User: What is the starting design, and how does it sit on its target?

Target, a bacterial GDP-mannose-dependent alpha-(1-6)-phosphatidylinositol monomannoside mannosyltransferase: MEEKEDFYLTASRMVPYKKIDLIVEAFSQLPDKRLIVIGDGPDMGKIRKKATKNIELLGYQPFPVLKEYMQRARAFVFAAEEDFGIIPVEAQACGTPVIAYGKGGSLETVLASETGTFFYQQTAAAIVAAVHDFERKQVSFDPLKIRKHAEKFSSQRFESEIKQYVEEKLGDFITTPADCFA

Starting nanobody: QVQLQESGGGLVQAGGSLRLSCAASGNISDFAWVGWYRQAPGKERELVASISRSGYTNYADSVKGRFTISRDNAKNTVYLQMNSLKPEDTAVYYCAAEKVDDDDDFFSYGSSPTYWGQGTQVTVSS

Co-folded model of the target and the binder:
């Protein structure tokens, strides 16, 4: 696992329920904290208008690029309510703590003070407070323990990888990714 | 249905240059990103360079400073300019792209690229 760098990361499709605009608004109020945003979608125009100099919008990126950012990020920020969000689990599989909205699937996949921290309102102010709370508690986040925790959700990650593997295999003679059944 | 067609491969001596082209049958500005992968004999396929819809570029460490990716939307073509070529750059180079439906609630991170070209051989002799 790579050493963590001093930036925050969020990555998702930019649709309204993902609340990327709230994350960007929060970090516009935290000019000394760097935010990298990966993704694109209908909300991109609104997000660009809110982005300040500390916020870098990369658009969609190939998965190897996203994985490298996840491995290097100080924390991953997730503001959506979902039954199960694969991206916060992928961030934890990279040893990266998650600052998550504490409702829905995040309550099952993120462990407070061990693999991440929660905020309980989908507002920019709640995200700002959660970033400050995360930084006060950061010594408790061990990348190896976070990655080990993410292994509990390997079946959901496996299902996603199998779906892609089958689609690639049926599509052509594409080199198979590493063992999808490991 | 989108098709990607690579061209510009061939044999070149070390220190030389080649320019790969990837022509798309659809509108290339509709892709989230377009990029180049390569696969040397006996090695895993690796991402070499990519360019996003917004123009953000990425390069593998092994090619930084030597390779440049660019896009010409009017010609529906992505280019890989490869300078200062080394024998270890010998591989089949594949154009790849990902198209994400803006209206779809399903989003699949961790997937391989949606579209692949058939590949073009680059051979760098010492």

Model: It centres on the target's Tyr60–Pro62 loop. Binder Ala32, Trp33, Val100 and Phe107 gather around Tyr60, while Leu47 and Ser50 rest on Pro62. In CDR2, Tyr56 and Asn58 hydrogen-bond to target Tyr69 and Gln61, respectively. In CDR3, Tyr109 lies against target Ala11, Ser12, Leu66 and Ile87. Numbering is sequential along each chain, rather than by an antibody scheme.

All structures here are computer models, and every effect on binding is predicted from them, not measured.

User: What does S52R/N58Y/D104A do?

Model: This variant scores far below the start. Binder Asn58 had bonded to target Gln61, while Ser52 and Asp104 only grazed the target. Two larger side chains may crowd CDR2, but no reliable pose emerges to confirm that.

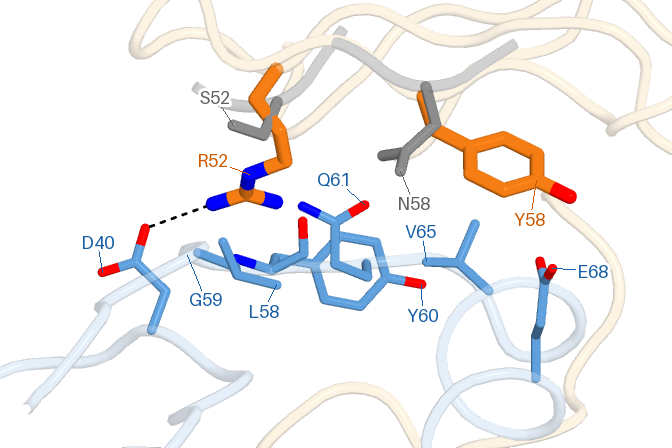
S52R/N58Y near target Leu58, Tyr60 and Gln61, with old side chains gray, new ones orange and target residues blue. In every panel, a dashed line is a polar contact in that particular model; the text goes by what most predictions agree on, which may be fewer bonds.

User: And S52I/D103W/Y109L?

Model: It is predicted to destabilize the complex, and its placement is uncertain. Binder Ser52 and Asp103 made little contact. Leucine might cover less of Tyr109's patch around target Leu66 and Ile87, though any of the swaps could be responsible.

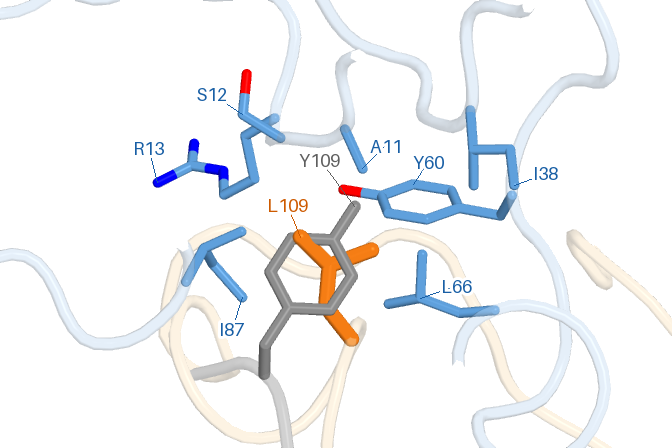
Y109L beside target Ser12, Leu66 and Ile87.

User: How about D103N/F106Y/G110F?

Model: This scores above the start and becomes the working design. In a shifted pose, binder Tyr106 packs against target Ile38 and Tyr60 and bonds to Gln61's backbone, where Phe106 had only brushed Arg13. Phe110 adds packing on target Glu161, Ile162 and Tyr165, while Asn103 stays peripheral. Binder Glu98 gains a hydrogen bond to Tyr60, and Asp102 loses one to Arg13. The added aromatic contact plausibly helps.

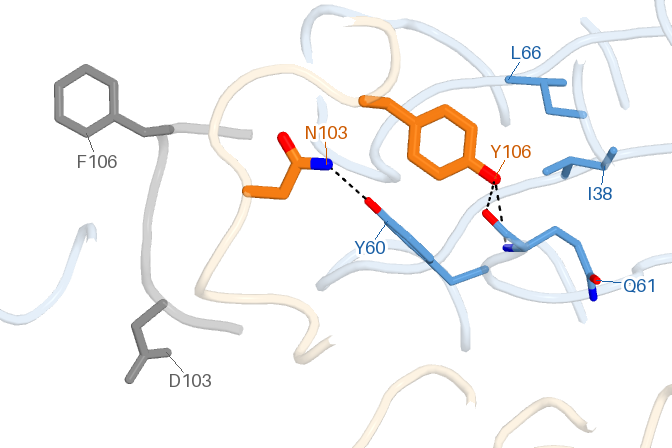
F106Y/D103N, with the old binder overlaid on the new pose, and target Ile38, Tyr60 and Gln61.

User: What happens with S52L/N103A/D105T?

Model: The variant falls far below the working design, with no dependable pose. All three original residues touched the target only lightly, so their contacts don't explain the drop.

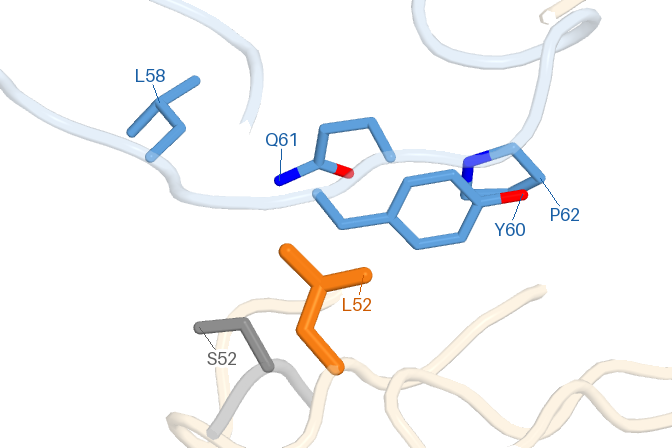
S52L near target Leu58, Tyr60 and Gln61.

User: What about S52T/D104S?

Model: The pair is predicted to stabilize the complex and is carried forward. Binder Thr52 skims the target as serine did, while Ser104 makes a backbone hydrogen bond to target Arg13 that Asp104 lacked. As the pose adjusts, binder Tyr109 gains packing on Leu66 and Tyr106 leaves Tyr60. Removing a charge from this acidic CDR3 may help it settle, but neither swap is tested alone.

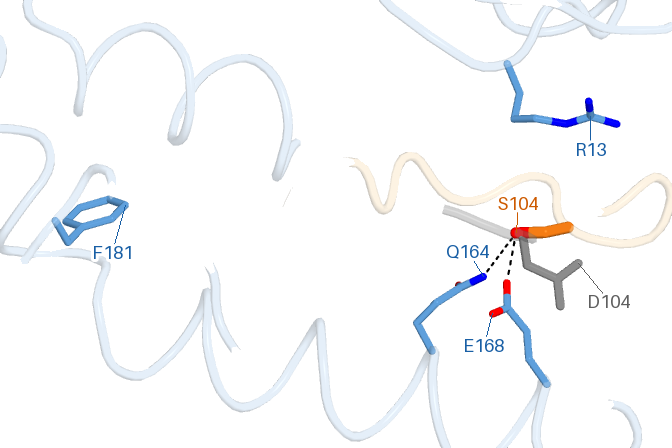
D104S with target Arg13, Gln164 and Glu168.

User: And S104D/Y109S/S111P?

Model: It scores about level with the working design, which stays. Binder residue 104 loses its Arg13 bond, and Ser109 gives up tyrosine's packing on target Tyr60 and Leu66. However, Pro111 now rests on target Phe63, and the shifted pose returns binder Tyr106 to Tyr60 and Gln61. Gains and losses seem to cancel.

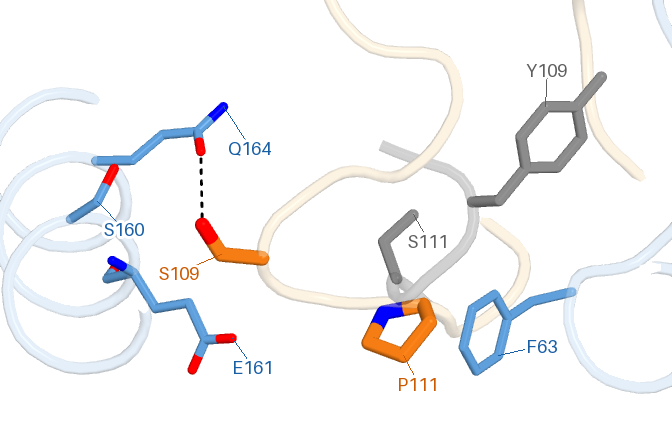
Y109S/S111P near target Phe63 and Gln164, with the old binder overlaid on the new pose.

User: What does W33G/Y56F/N58L give?

Model: A large predicted destabilization, with no trustworthy pose. Glycine removes the binder ring that spanned target Tyr60, Gln61 and Pro62. Phe56 and Leu58 lack the polar groups that bonded to target Tyr69 and Gln61. Each loss could matter.

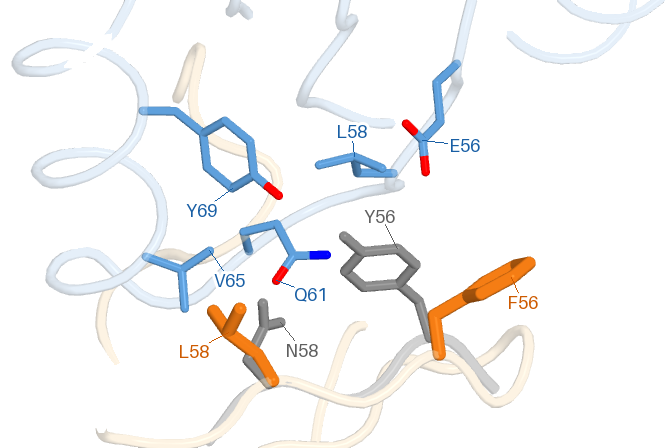
Y56F/N58L, overlaid on the earlier pose, near target Leu58, Gln61 and Tyr69.

User: How does R53H/S104T/Y109I fare?

Model: Predicted stability is essentially unchanged, so it isn't adopted. His53 loses the binder's salt bridge to target Asp40, while Thr104 keeps the backbone bond to Arg13. In a shifted pose, Ile109 packs on target Leu66, Lys67, Met70 and Glu90, and binder Asp105 and Ser108 gain hydrogen bonds, perhaps compensating.

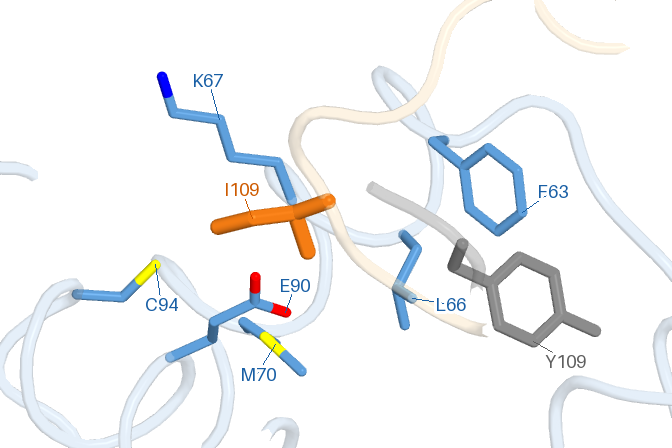
Y109I among target Leu66, Lys67, Met70 and Glu90, with the old binder overlaid on the new pose.

User: And A32K/S112G?

Model: This one scores below the working design. Binder Lys32 touches target Tyr60 as alanine did, and residue 112 has no steady contact either way. The cost may lie in the accompanying shift, which separates binder Trp33 from Gln61, Val100 from Tyr60 and Asp101 from Arg13.

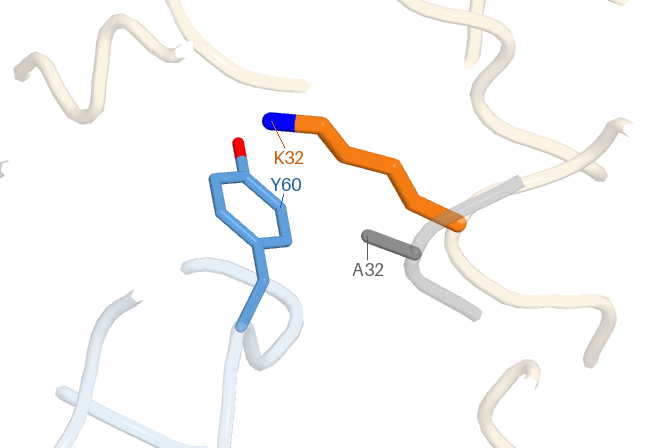
A32K against target Tyr60.

User: What about T52D/S112T?

Model: These swaps are predicted to destabilize the complex severely, and no convincing pose results. Binder Thr52 sat at the edge of target Leu58, Tyr60 and Gln61, while Ser112 had no lasting contact. An aspartate might be unwelcome near target Asp40, but that is conjecture.

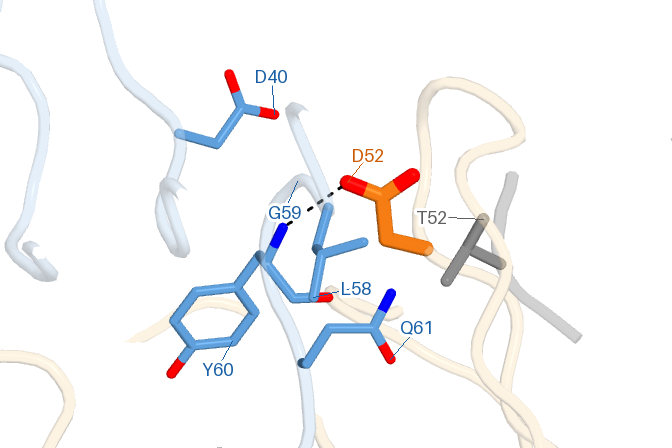
T52D near target Asp40, Leu58 and Tyr60.

User: What comes of A32Y/S111G/S112H?

Model: It scores above the working design and replaces it. Binder Tyr32 keeps alanine's contact with target Tyr60 and also reaches Asp40. Where Ser111 merely grazed target Phe63, Gly111 makes backbone hydrogen bonds to it and to Tyr60, perhaps because having no side chain permits a closer approach. His112, at a previously idle position, packs on Phe63.

The pose shifts too: binder Lys99 forms a salt bridge with Asp172 and Phe110 a backbone bond to Tyr60, while Val100 and Ser104 lose contacts. The gain belongs to the swaps as a group.

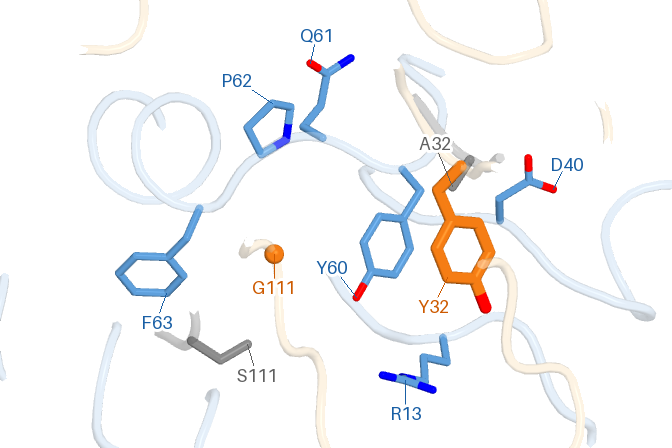
S111G/A32Y with target Asp40, Tyr60 and Phe63, the old binder overlaid on the new pose.

User: And D102I/S108E?

Model: The variant lands far below the new working design. Binder Ile102 loses aspartate's contact with target Pro42, and neighbouring Asp101 loses its backbone bond to Arg13 as the pose moves. Glu108, like serine, makes only glancing contact, and its charge may suit the acidic helix around target Gln164 poorly.

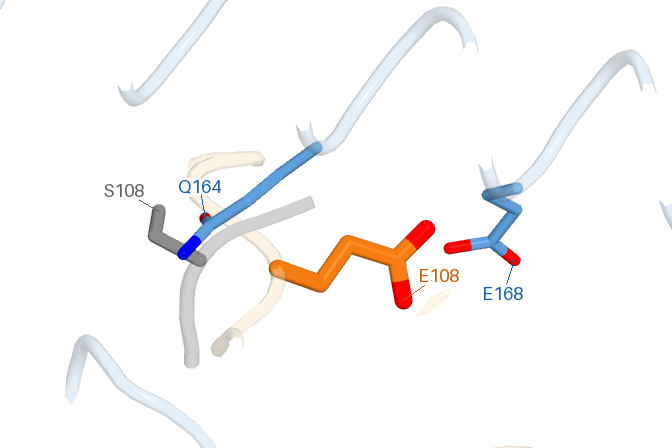
S108E near target Gln164 and Glu168, with the old binder overlaid on the new pose.

User: How about W33Y/Y109W/F110S?

Model: A steep loss of stability is predicted, and the pose is unresolved. Binder Trp33 covered the central loop, and Phe110 packed on target Gln164. Tyr109 was nestled among target Ser12, Ile38, Tyr60, Leu66 and Ile87, bonding to Gln61's backbone. Tryptophan may not fit there, and the other swaps shrink contacting side chains.

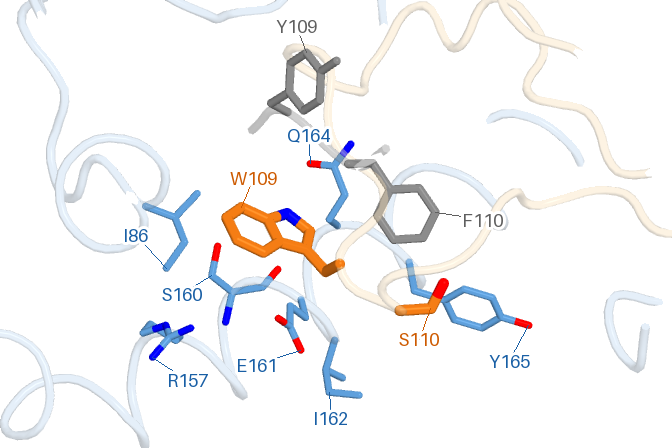
Y109W/F110S, overlaid on the earlier pose, near target Ile86, Glu161 and Gln164.

User: What does R53Q/Y106T/S108W do?

Model: It scores far below the working design. Binder Trp108 gains packing on target Ile86 and Ile87, but neutral Gln53 forfeits the Asp40 salt bridge and Thr106 loses tyrosine's packing on Glu167. The shifted pose also breaks binder Lys99's salt bridge and brings binder Asp61 near the like-charged target Glu68. These costs apparently outweigh the new hydrophobic contact.

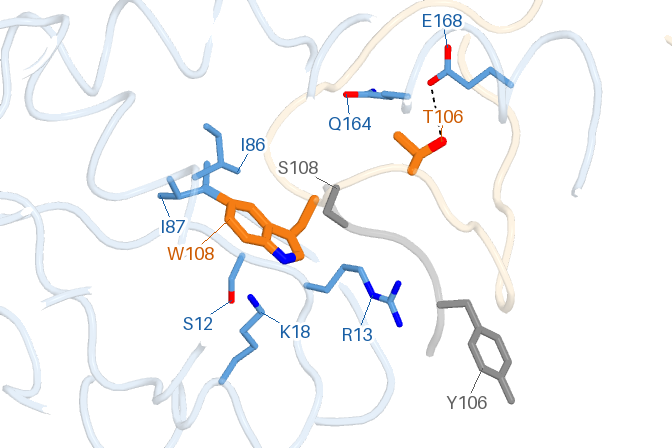
S108W/Y106T near target Ile86, Ile87 and Gln164, with the old binder overlaid on the new pose.

User: And S50T/Y56F/Y109I?

Model: This is predicted to destabilize the complex greatly. Binder Thr50 and Phe56 keep their contacts with target Pro62 and Leu58, Phe56 adding Gln61. Ile109 retains only Leu66 and Ile87, losing tyrosine's wider packing and hydrogen bond. Binder Trp33, Leu47 and Lys99 also lose contacts in the shift. Y109I was tolerated earlier with different partners, so its effect may depend on the surrounding pose.

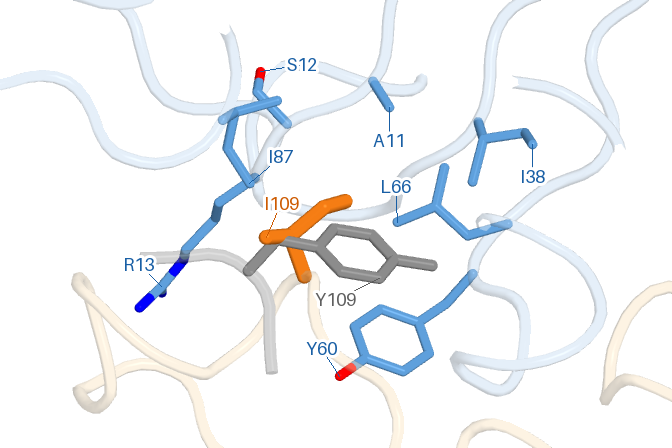
Y109I with target Ile38, Tyr60, Leu66 and Ile87.

User: What about Y32P/R53K?

Model: The pair scores far below the working design and yields no credible pose. Binder Tyr32 and Arg53 both engaged target Asp40. Proline removes the aromatic ring and may distort CDR1, while lysine keeps the charge but may not reproduce arginine's geometry.

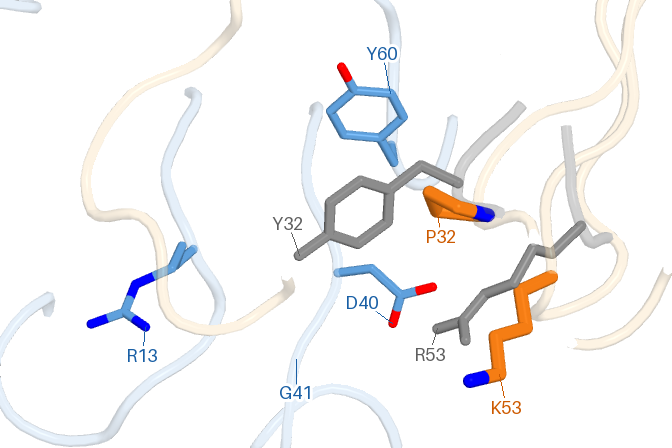
Y32P/R53K near target Asp40 and Tyr60.

User: And S104T/S108G/G111R?

Model: Predicted stability drops sharply, with no settled pose. Binder Ser104 and Ser108 made only light contact, whereas Gly111 bonded to target Tyr60 and Phe63. Arginine could obstruct that close backbone approach, though its effect isn't isolated.

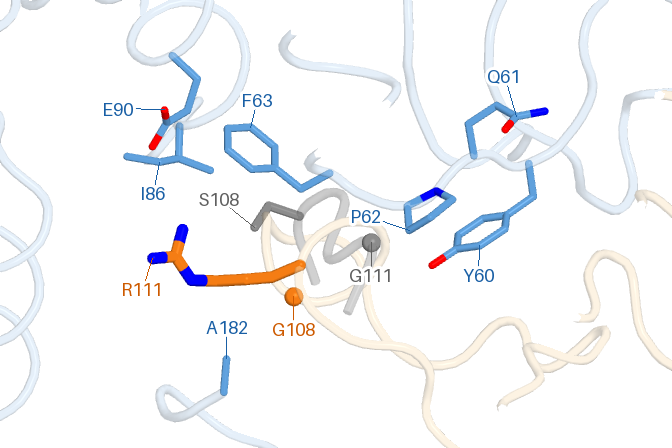
G111R/S108G near target Tyr60, Phe63 and Ile86.

User: Which design comes out best overall?

Model: The one combining D103N/F106Y/G110F, S52T/D104S and A32Y/S111G/S112H. It scores far above the start, and its interface is confidently predicted.

Final sequence: QVQLQESGGGLVQAGGSLRLSCAASGNISDFYWVGWYRQAPGKERELVASITRSGYTNYADSVKGRFTISRDNAKNTVYLQMNSLKPEDTAVYYCAAEKVDDNSDYFSYFGHPTYWGQGTQVTVSS

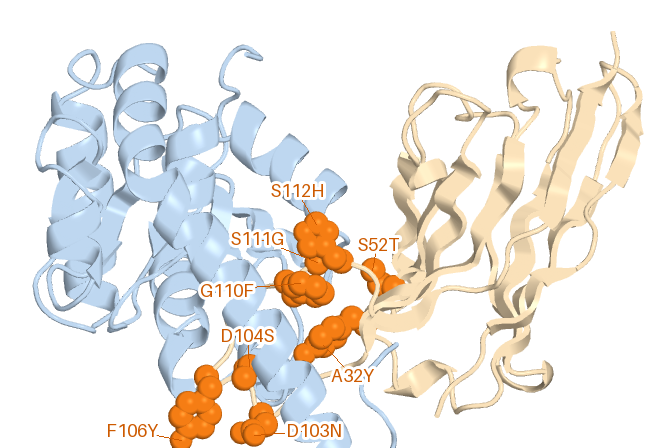
The final complex, with target pale blue, binder pale orange and side chains that differ from the start as orange spheres.

User: So what does this target want from a binder?

Model: The predictions favor close coverage of target Tyr60 through Phe63. Binder Tyr32 and Trp33 supply aromatic packing, Leu47 and Ser50 meet Pro62, and Asn58 offers a polar partner for Gln61. In CDR3, the best design has tyrosine at 109 filling the patch by target Ile38, Leu66 and Ile87, glycine at 111 bonding through its backbone, and histidine at 112 against Phe63. Aromatics at binder 106 and 110 lie on the helix bearing Gln164 and Glu167, while positive side chains at 53 and 99 pair with target Asp40 and Asp172.

The models suggest keeping binder position 52 small and neutral, and avoiding bulk at 111, extra negative charge in CDR3, or a smaller side chain at 33. Because every variant combines swaps, these preferences are inferences about individual positions, and real binding remains unknown.